# Side-chain choices in a minibinder for a Streptomyces plasmid stabilization protein

The starting design is an 84-residue minibinder that sets its strands, loops and a helix against a Streptomyces plasmid stabilization system protein.

Target sequence: MSDAWRWEYDPDEAHVVAGLPSHVLGEVERLAHELVDLADLGVDVTDIGKGPQPGVPGGLRRLGIGGDGWLYFLAMPRLRLLVVTRVIPPFEDL

Starting binder: QVYHGNLDIKFDEDGKGKDPNGLIVIVPGGLLTFELKITAKDGIITITITVISNNDGGRSEHVFKFKTAKEAEEFLAYIKKKAQ

Predicted structure:
Amino acid sequence: MSDAWRWEYDPDEAHVVAGLPSHVLGEVERLAHELVDLADLGVDVTDIGKGPQPGVPGGLRRLGIGGDGWLYFLAMPRLRLLVVTRVIPPFEDL
Amino acid sequence: QVYHGNLDIKFDEDGKGKDPNGLIVIVPGGLLTFELKITAKDGIITITITVISNNDGGRSEHVFKFKTAKEAEEFLAYIKKKAQ
């Protein structure tokens, strides 16, 4: 069993999610939690989502929320840390 | 071969009896779904996890190999605990 992963907002919660509706914030935090759980299983979370180059693991990655919104994250396996860096809410929530 | 939702899978340690070749287990998550493909060949149990993003359809494949049924069963028990 690997050591526990954790996630956090980068630079902080206010910069990343201030002003977003509670249901969007809920989806963001659920997705971040699910990614950490996968990392704890030994899944390579640097390969989850869409990155800067198709088919290439690593870098800043994104996962869809609410149809046309996005959660952006960076996984740092050496630190066992996943940071959520940006949230684009679905259009209906702008 | 789609096997939904139940991770209480037991493997035959001596290669006799019921051997879950080609089993596929779908574990519905919140925003991510796991498709587990479980095969056994030459005494090695391979569990392949396909992680599917429910909102954009993106997927990635992650392969785990075990030399004993006990190790594979322990891994599946851990997945079951996390999937609650």

Binder strand residues L32, F34 and V51 cover a hydrophobic patch formed by target L31, L38 and I48. The binder's helix meets target D37, D40 and L41, while its fourth strand follows target G42 to D47. All structures and outcomes here are computed predictions, unverified by experiment. This design is our first lead.

## H62E and F64L

Is binding weaker or stronger with H62E and F64L?

Result: Weaker, by prediction. In the fourth strand, binder H62 rests against target V43 and D44, and binder F64 against target G42 and V43. The mutant cannot be placed reliably. Repulsion from target D44 or loss of the rings could be responsible.

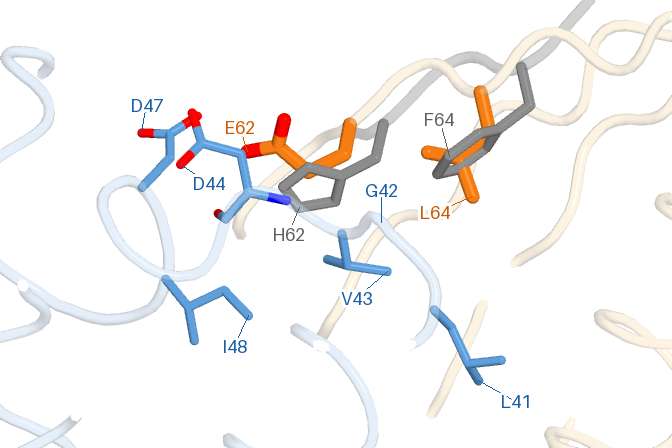
H62E and F64L near target G42, V43 and D44, with old side chains gray, new ones orange and target residues blue. Throughout, dashed lines are the polar contacts of just the one model drawn; a bond that most other predictions lack is treated as absent in the text.

## L32R and F34S

What is your verdict on L32R with F34S: tighter, looser or the same?

Result: Far looser in the model, with no dependable pose. The original second-strand residues cover target L31 and L38. Charged and polar replacements probably suit those leucines poorly, though their effects cannot be separated.

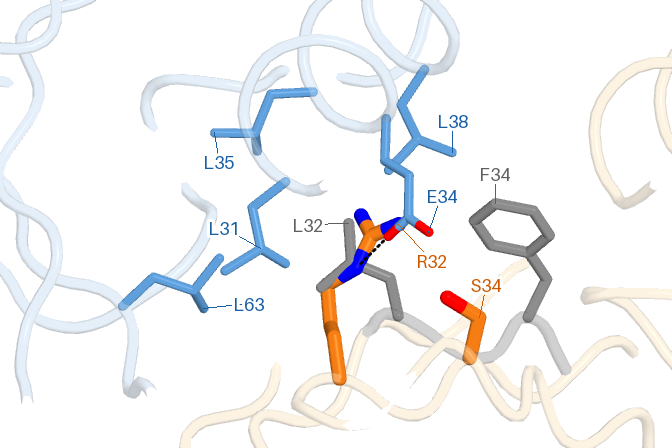
L32R and F34S near target L31, E34 and L38.

## L32N

Does L32N alone improve, impair or maintain binding?

Result: It likely impairs binding severely. Binder L32 touches target L31 and makes a backbone hydrogen bond to target E34. Asparagine, similar in size but polar, yields no trustworthy pose, suggesting that hydrophobic character matters here.

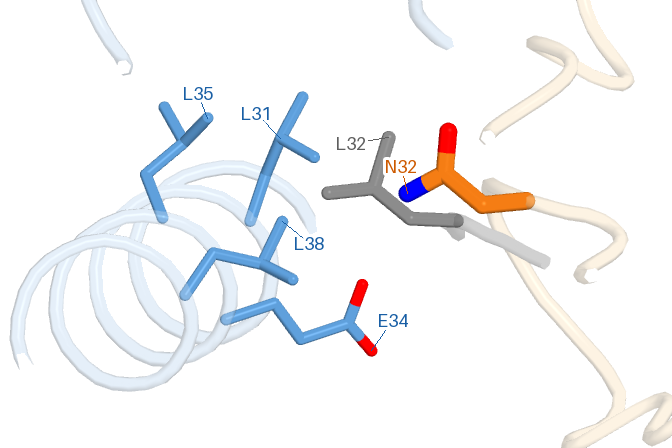
L32N, overlaid on the earlier design's pose, near target L31 and E34.

## S60R

Would you expect S60R to bind more tightly or more loosely than the current lead?

Result: Much more loosely, the model predicts. Binder S60 lies against target D47. Arginine offers a complementary charge, yet its placement is uncertain; perhaps it is too long for the space.

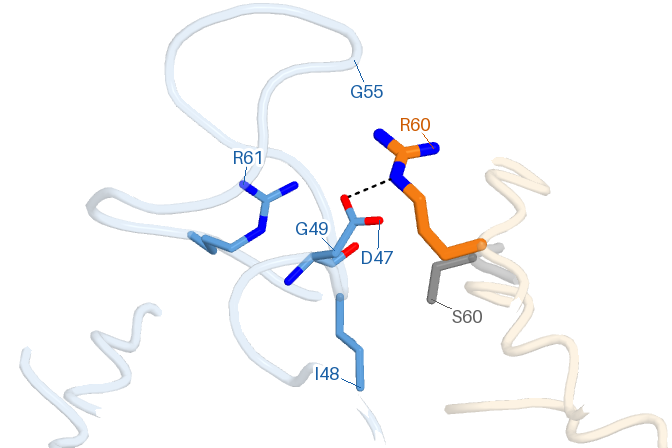
S60R near target D47, I48 and R61.

## F64V

Is F64V worth pursuing for binding?

Result: No, it is predicted to bind worse. No reliable pose emerges, but valine probably cannot cover target G42 and V43 as the broad phenylalanine ring does.

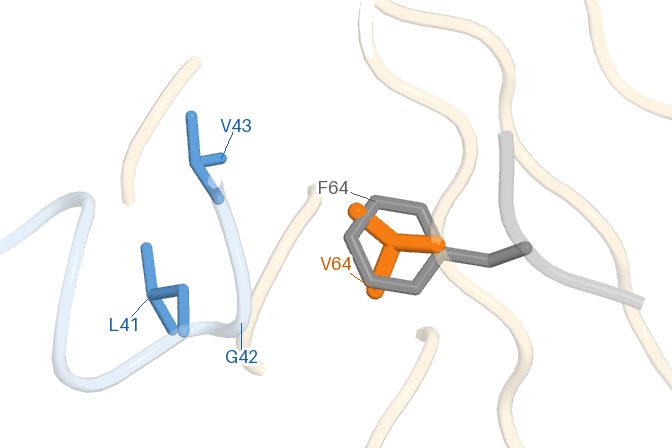
F64V near target L41, G42 and V43.

## G29F

How does G29F alter the interaction?

Result: The predicted interaction is greatly enhanced. In the first strand, binder G29 hardly reaches target E34, whereas phenylalanine lies across target E34, D37 and L38. Binder F75 also gains contact with target L41. The added burial apparently outweighs losing the backbone hydrogen bonds from binder G30 and L32 to target E34. This mutant becomes the current lead.

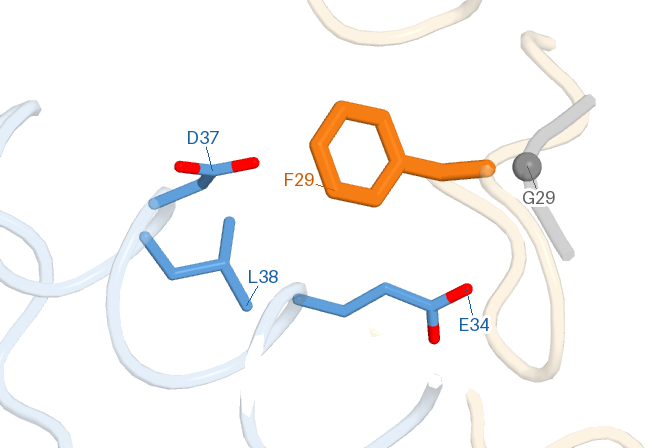
G29F near target E34, D37 and L38.

## K82Y

Is binding weaker or stronger with K82Y?

Result: Far weaker, as modelled. From the binder's helix, K82 forms a salt bridge with target D37. Tyrosine leaves the pose unresolved, plausibly because this acidic patch needs a positive partner.

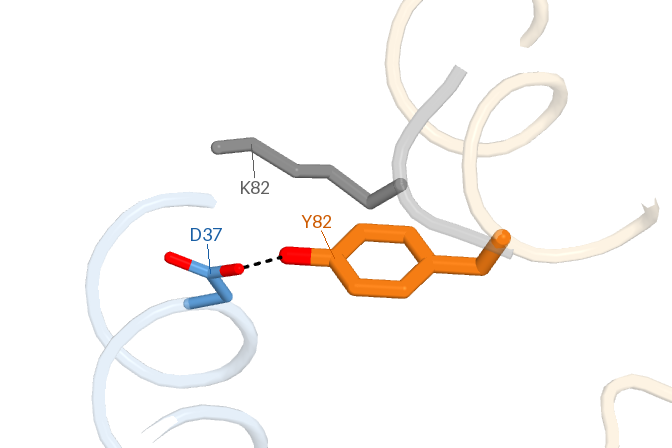
K82Y near target D37.

## G30W

Your verdict on G30W: tighter, looser or the same?

Result: Predicted to be far looser. Binder G30 only grazes target R30 and E34, and the mutant has no convincing placement. Tryptophan may crowd the interface or distort the binder's loop.

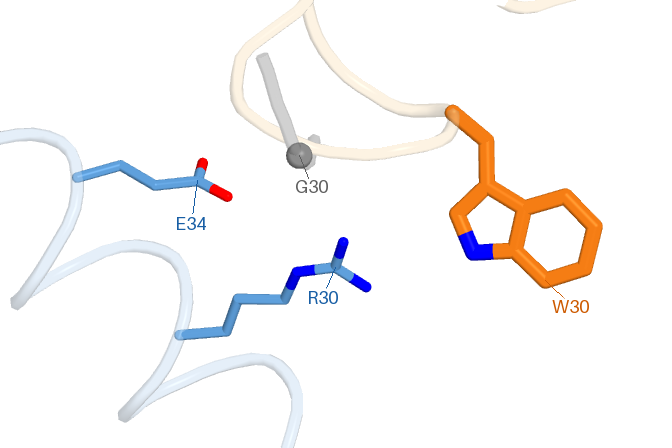
G30W, overlaid on the earlier design's pose, near target R30 and E34.

## F64T

Would you estimate that F64T improves, impairs or maintains binding?

Result: It likely impairs binding greatly. The pose is uncertain, but small, polar threonine presumably lacks both the reach and the hydrophobic surface to cover target G42 and V43.

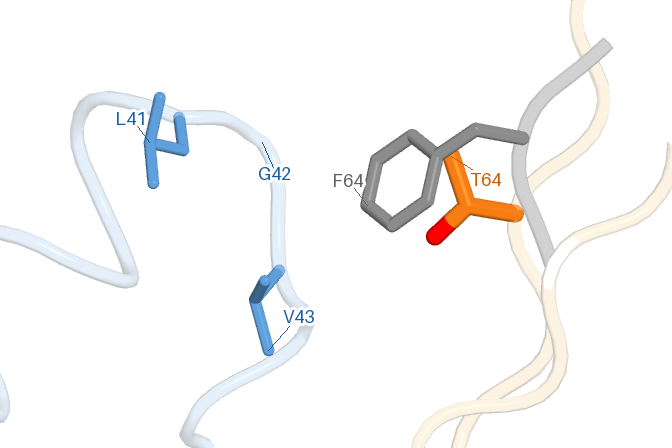
F64T near target L41, G42 and V43.

## F34L

Does F34L bind more tightly or more loosely than the current lead?

Result: Much more tightly, by prediction. Both side chains touch target L38, but binder V51 now gains contact with target I48, and binder Y78 hydrogen-bonds to the backbone of target D37. The smaller leucine may let the surfaces settle together. F34L joins G29F in the current lead.

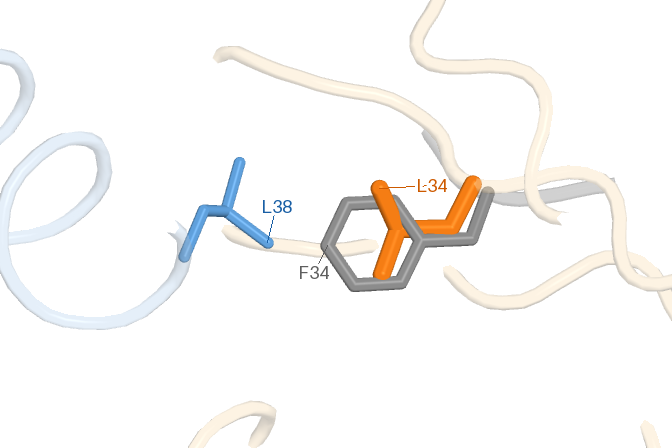
F34L near target L38.

## F64Y

Is F64Y worth pursuing?

Result: No, its computed binding is worse. Tyrosine keeps the contacts with target G42 and V43 and adds hydrogen bonds to their backbones, while binder F29 and L31 also gain contacts. These gains do not explain the decline; stripping water from the hydroxyl may cost more than its bonds repay.

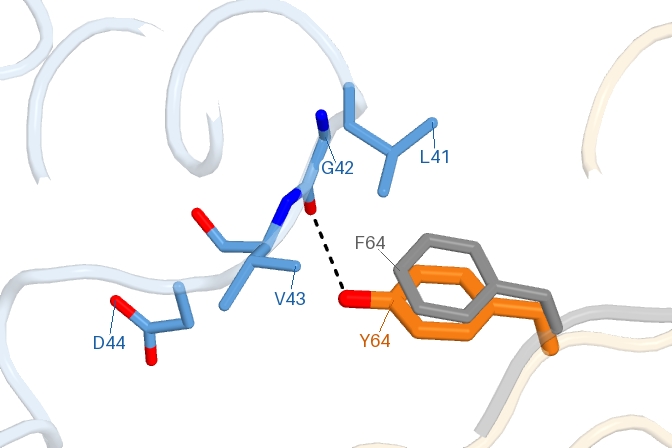
F64Y near target G42, V43 and D44.

## G58D and Y78E

How do G58D and Y78E together alter the interaction?

Result: The modelled interaction is enhanced. Where glycine scarcely reached target K50, binder D58 forms a salt bridge with it and hydrogen-bonds to the backbone of target G49. Binder E78 gives up tyrosine's bond to target D37 and most of its contact with target L41. Elsewhere, binder F29, L31 and K82 gain contacts, while binder S60 leaves target D47. Neither substitution can take sole credit, and both enter the current lead.

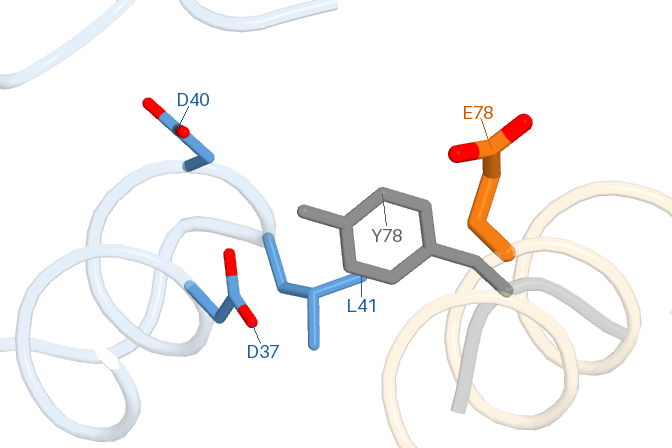
Y78E near target D37, D40 and L41.

## F75W

Is binding weaker or stronger with F75W?

Result: Neither, by prediction. Binder F75 only brushes target L41, while tryptophan hydrogen-bonds to that residue's backbone. The bond may merely replace one with water, and the current lead stands.

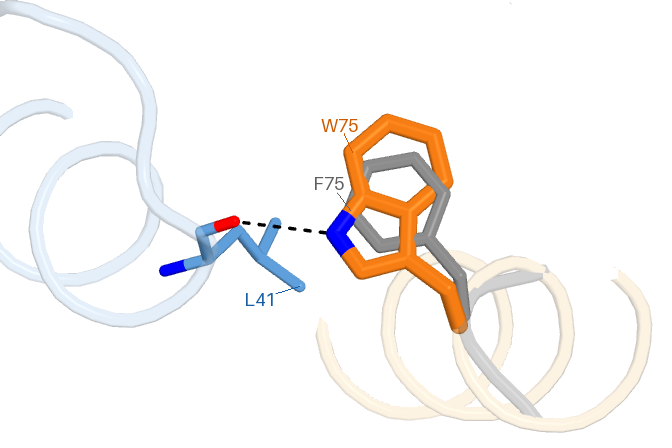
F75W near target L41.

## D58Q

What is the verdict on D58Q: tighter, looser or the same?

Result: About the same in the model. Glutamine loses the salt bridge to target K50 and the hydrogen bond to target G49, while binder S60 regains target D47. The aspartate's bonds therefore seem dispensable, though it stays in the lead.

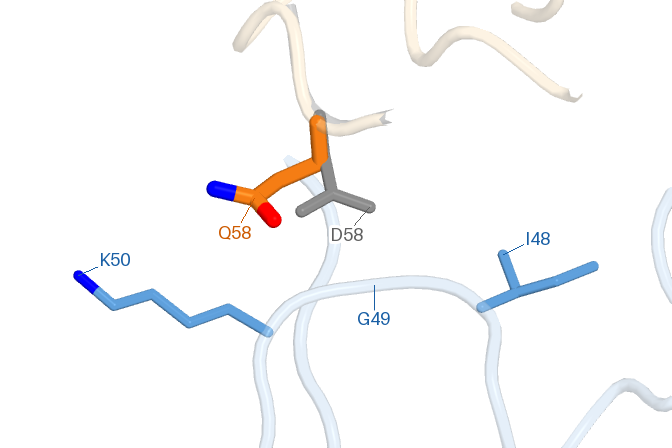
D58Q near target G49 and K50.

## N55D

Does N55D improve, impair or maintain binding?

Result: It likely maintains binding. This binder loop residue trades a hydrogen bond to the backbone of target G64 for bonds to target G66 and G67. Binder D56 loses target W70 as binder S60 regains target D47. The exchanges appear to balance, so N55 stays.

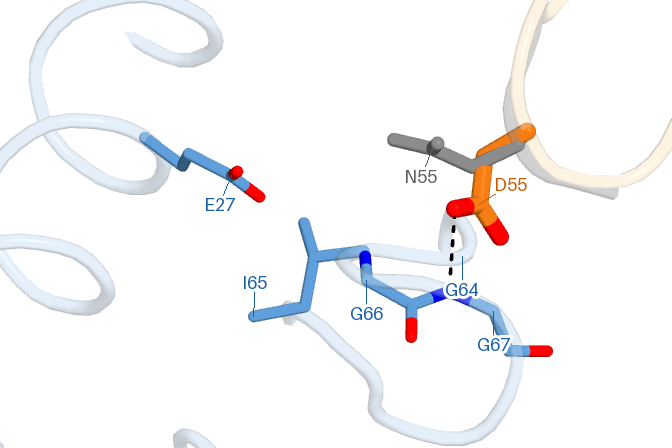
N55D near target G64, I65, G66 and G67.

## L31E

Would the binder with L31E hold more tightly or more loosely than the current lead?

Result: Neither; it is expected to bind about as well. Glutamate keeps the backbone hydrogen bond to target E34 and gains a salt bridge with target R30, but approaches negatively charged target E27. Attraction and repulsion may cancel. Leucine is retained.

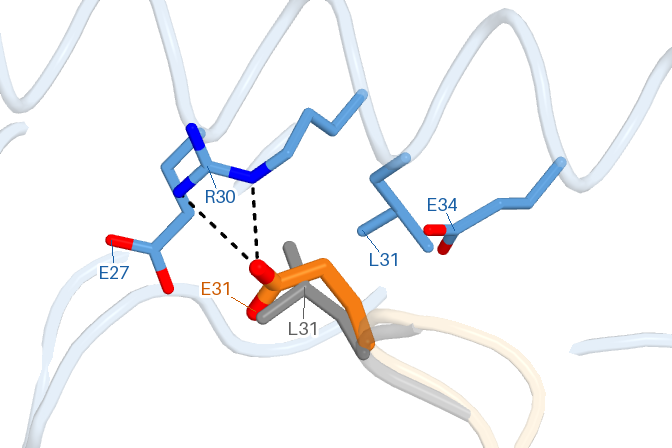
Binder L31E near target E27, R30, L31 and E34.

## G30E and L32I

Is G30E with L32I worth pursuing?

Result: Not for binding, which is predicted to be essentially unchanged. Unlike glycine, binder E30 pairs with target R30, but it also brings a like charge near target E34. Binder I32 keeps leucine's contact with target L31 and adds target L38. Both backbones hydrogen-bond to target E34. The repulsion may offset these gains, and neither substitution is kept.

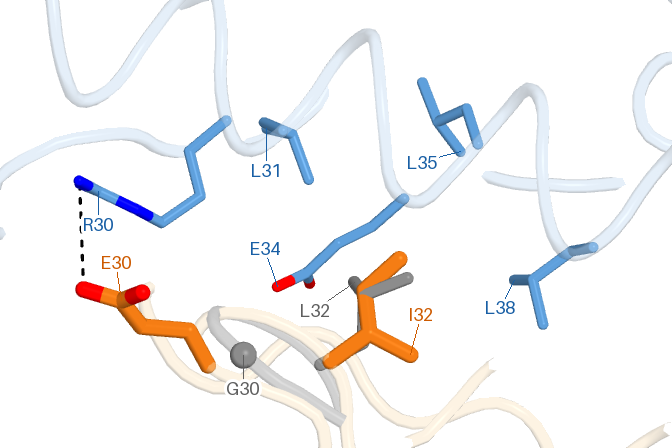
G30E and L32I near target R30, L31, E34 and L38.

## D58T

How does D58T alter the interaction?

Result: It leaves predicted binding about the same. Threonine touches target K50 without a salt bridge and loses target G49, while binder S60 returns to target D47. Negative charge again looks optional here, and the lead is unchanged.

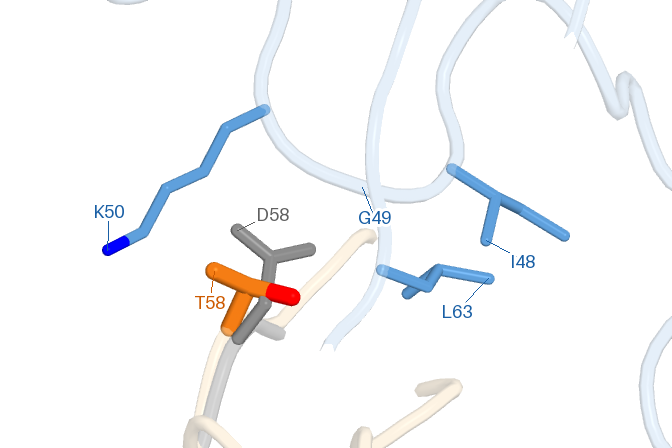
D58T near target I48, G49 and K50.

## N55T

Is binding weaker or stronger with N55T?

Result: Neither, as computed. Threonine still lies against target G64, I65 and G66 but lacks asparagine's hydrogen bond to the target backbone, suggesting that bond contributes little. The current lead remains.

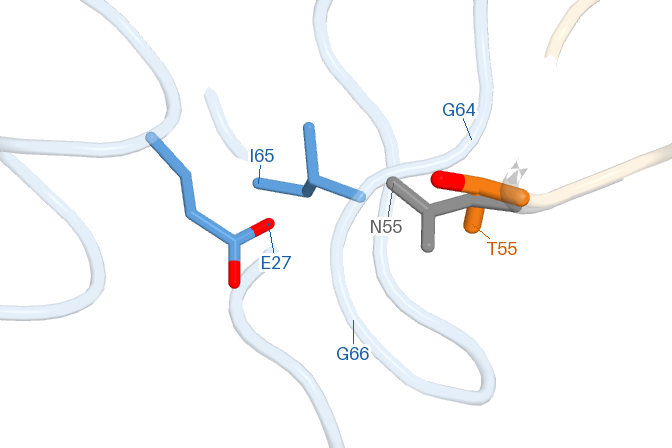
N55T near target G64, I65 and G66.

## What the target favors

The best design carries G29F, F34L, G58D and Y78E. It has a confidently modelled interface and is predicted to bind far better than the start.

Final binder: QVYHGNLDIKFDEDGKGKDPNGLIVIVPFGLLTLELKITAKDGIITITITVISNNDGDRSEHVFKFKTAKEAEEFLAEIKKKAQ

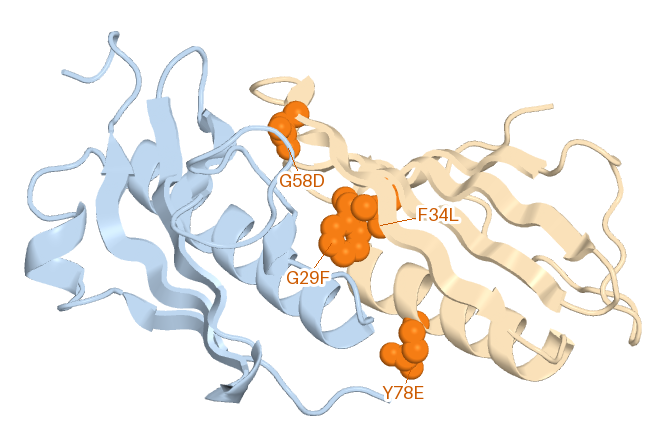
The whole final complex, with the target pale blue, the binder pale orange and side chains that differ from the start as orange spheres.

The predictions favor well-fitted hydrophobic cover for the target helix around L31 and L38: phenylalanine at binder position 29, leucine at 34, and leucine or perhaps isoleucine at 32. They also favor binder F64 against target G42 and V43, and positively charged binder K82 beside target D37 and D40.

Binder positions 55 and 58 accept several polar side chains, and an extra salt bridge at 31 or hydrogen bond at 75 brings no clear predicted gain. In the binder, the predictions argue against polar residues at 32, tryptophan at 30, arginine at 60, tyrosine at 82, and smaller or hydroxyl-bearing replacements at 64.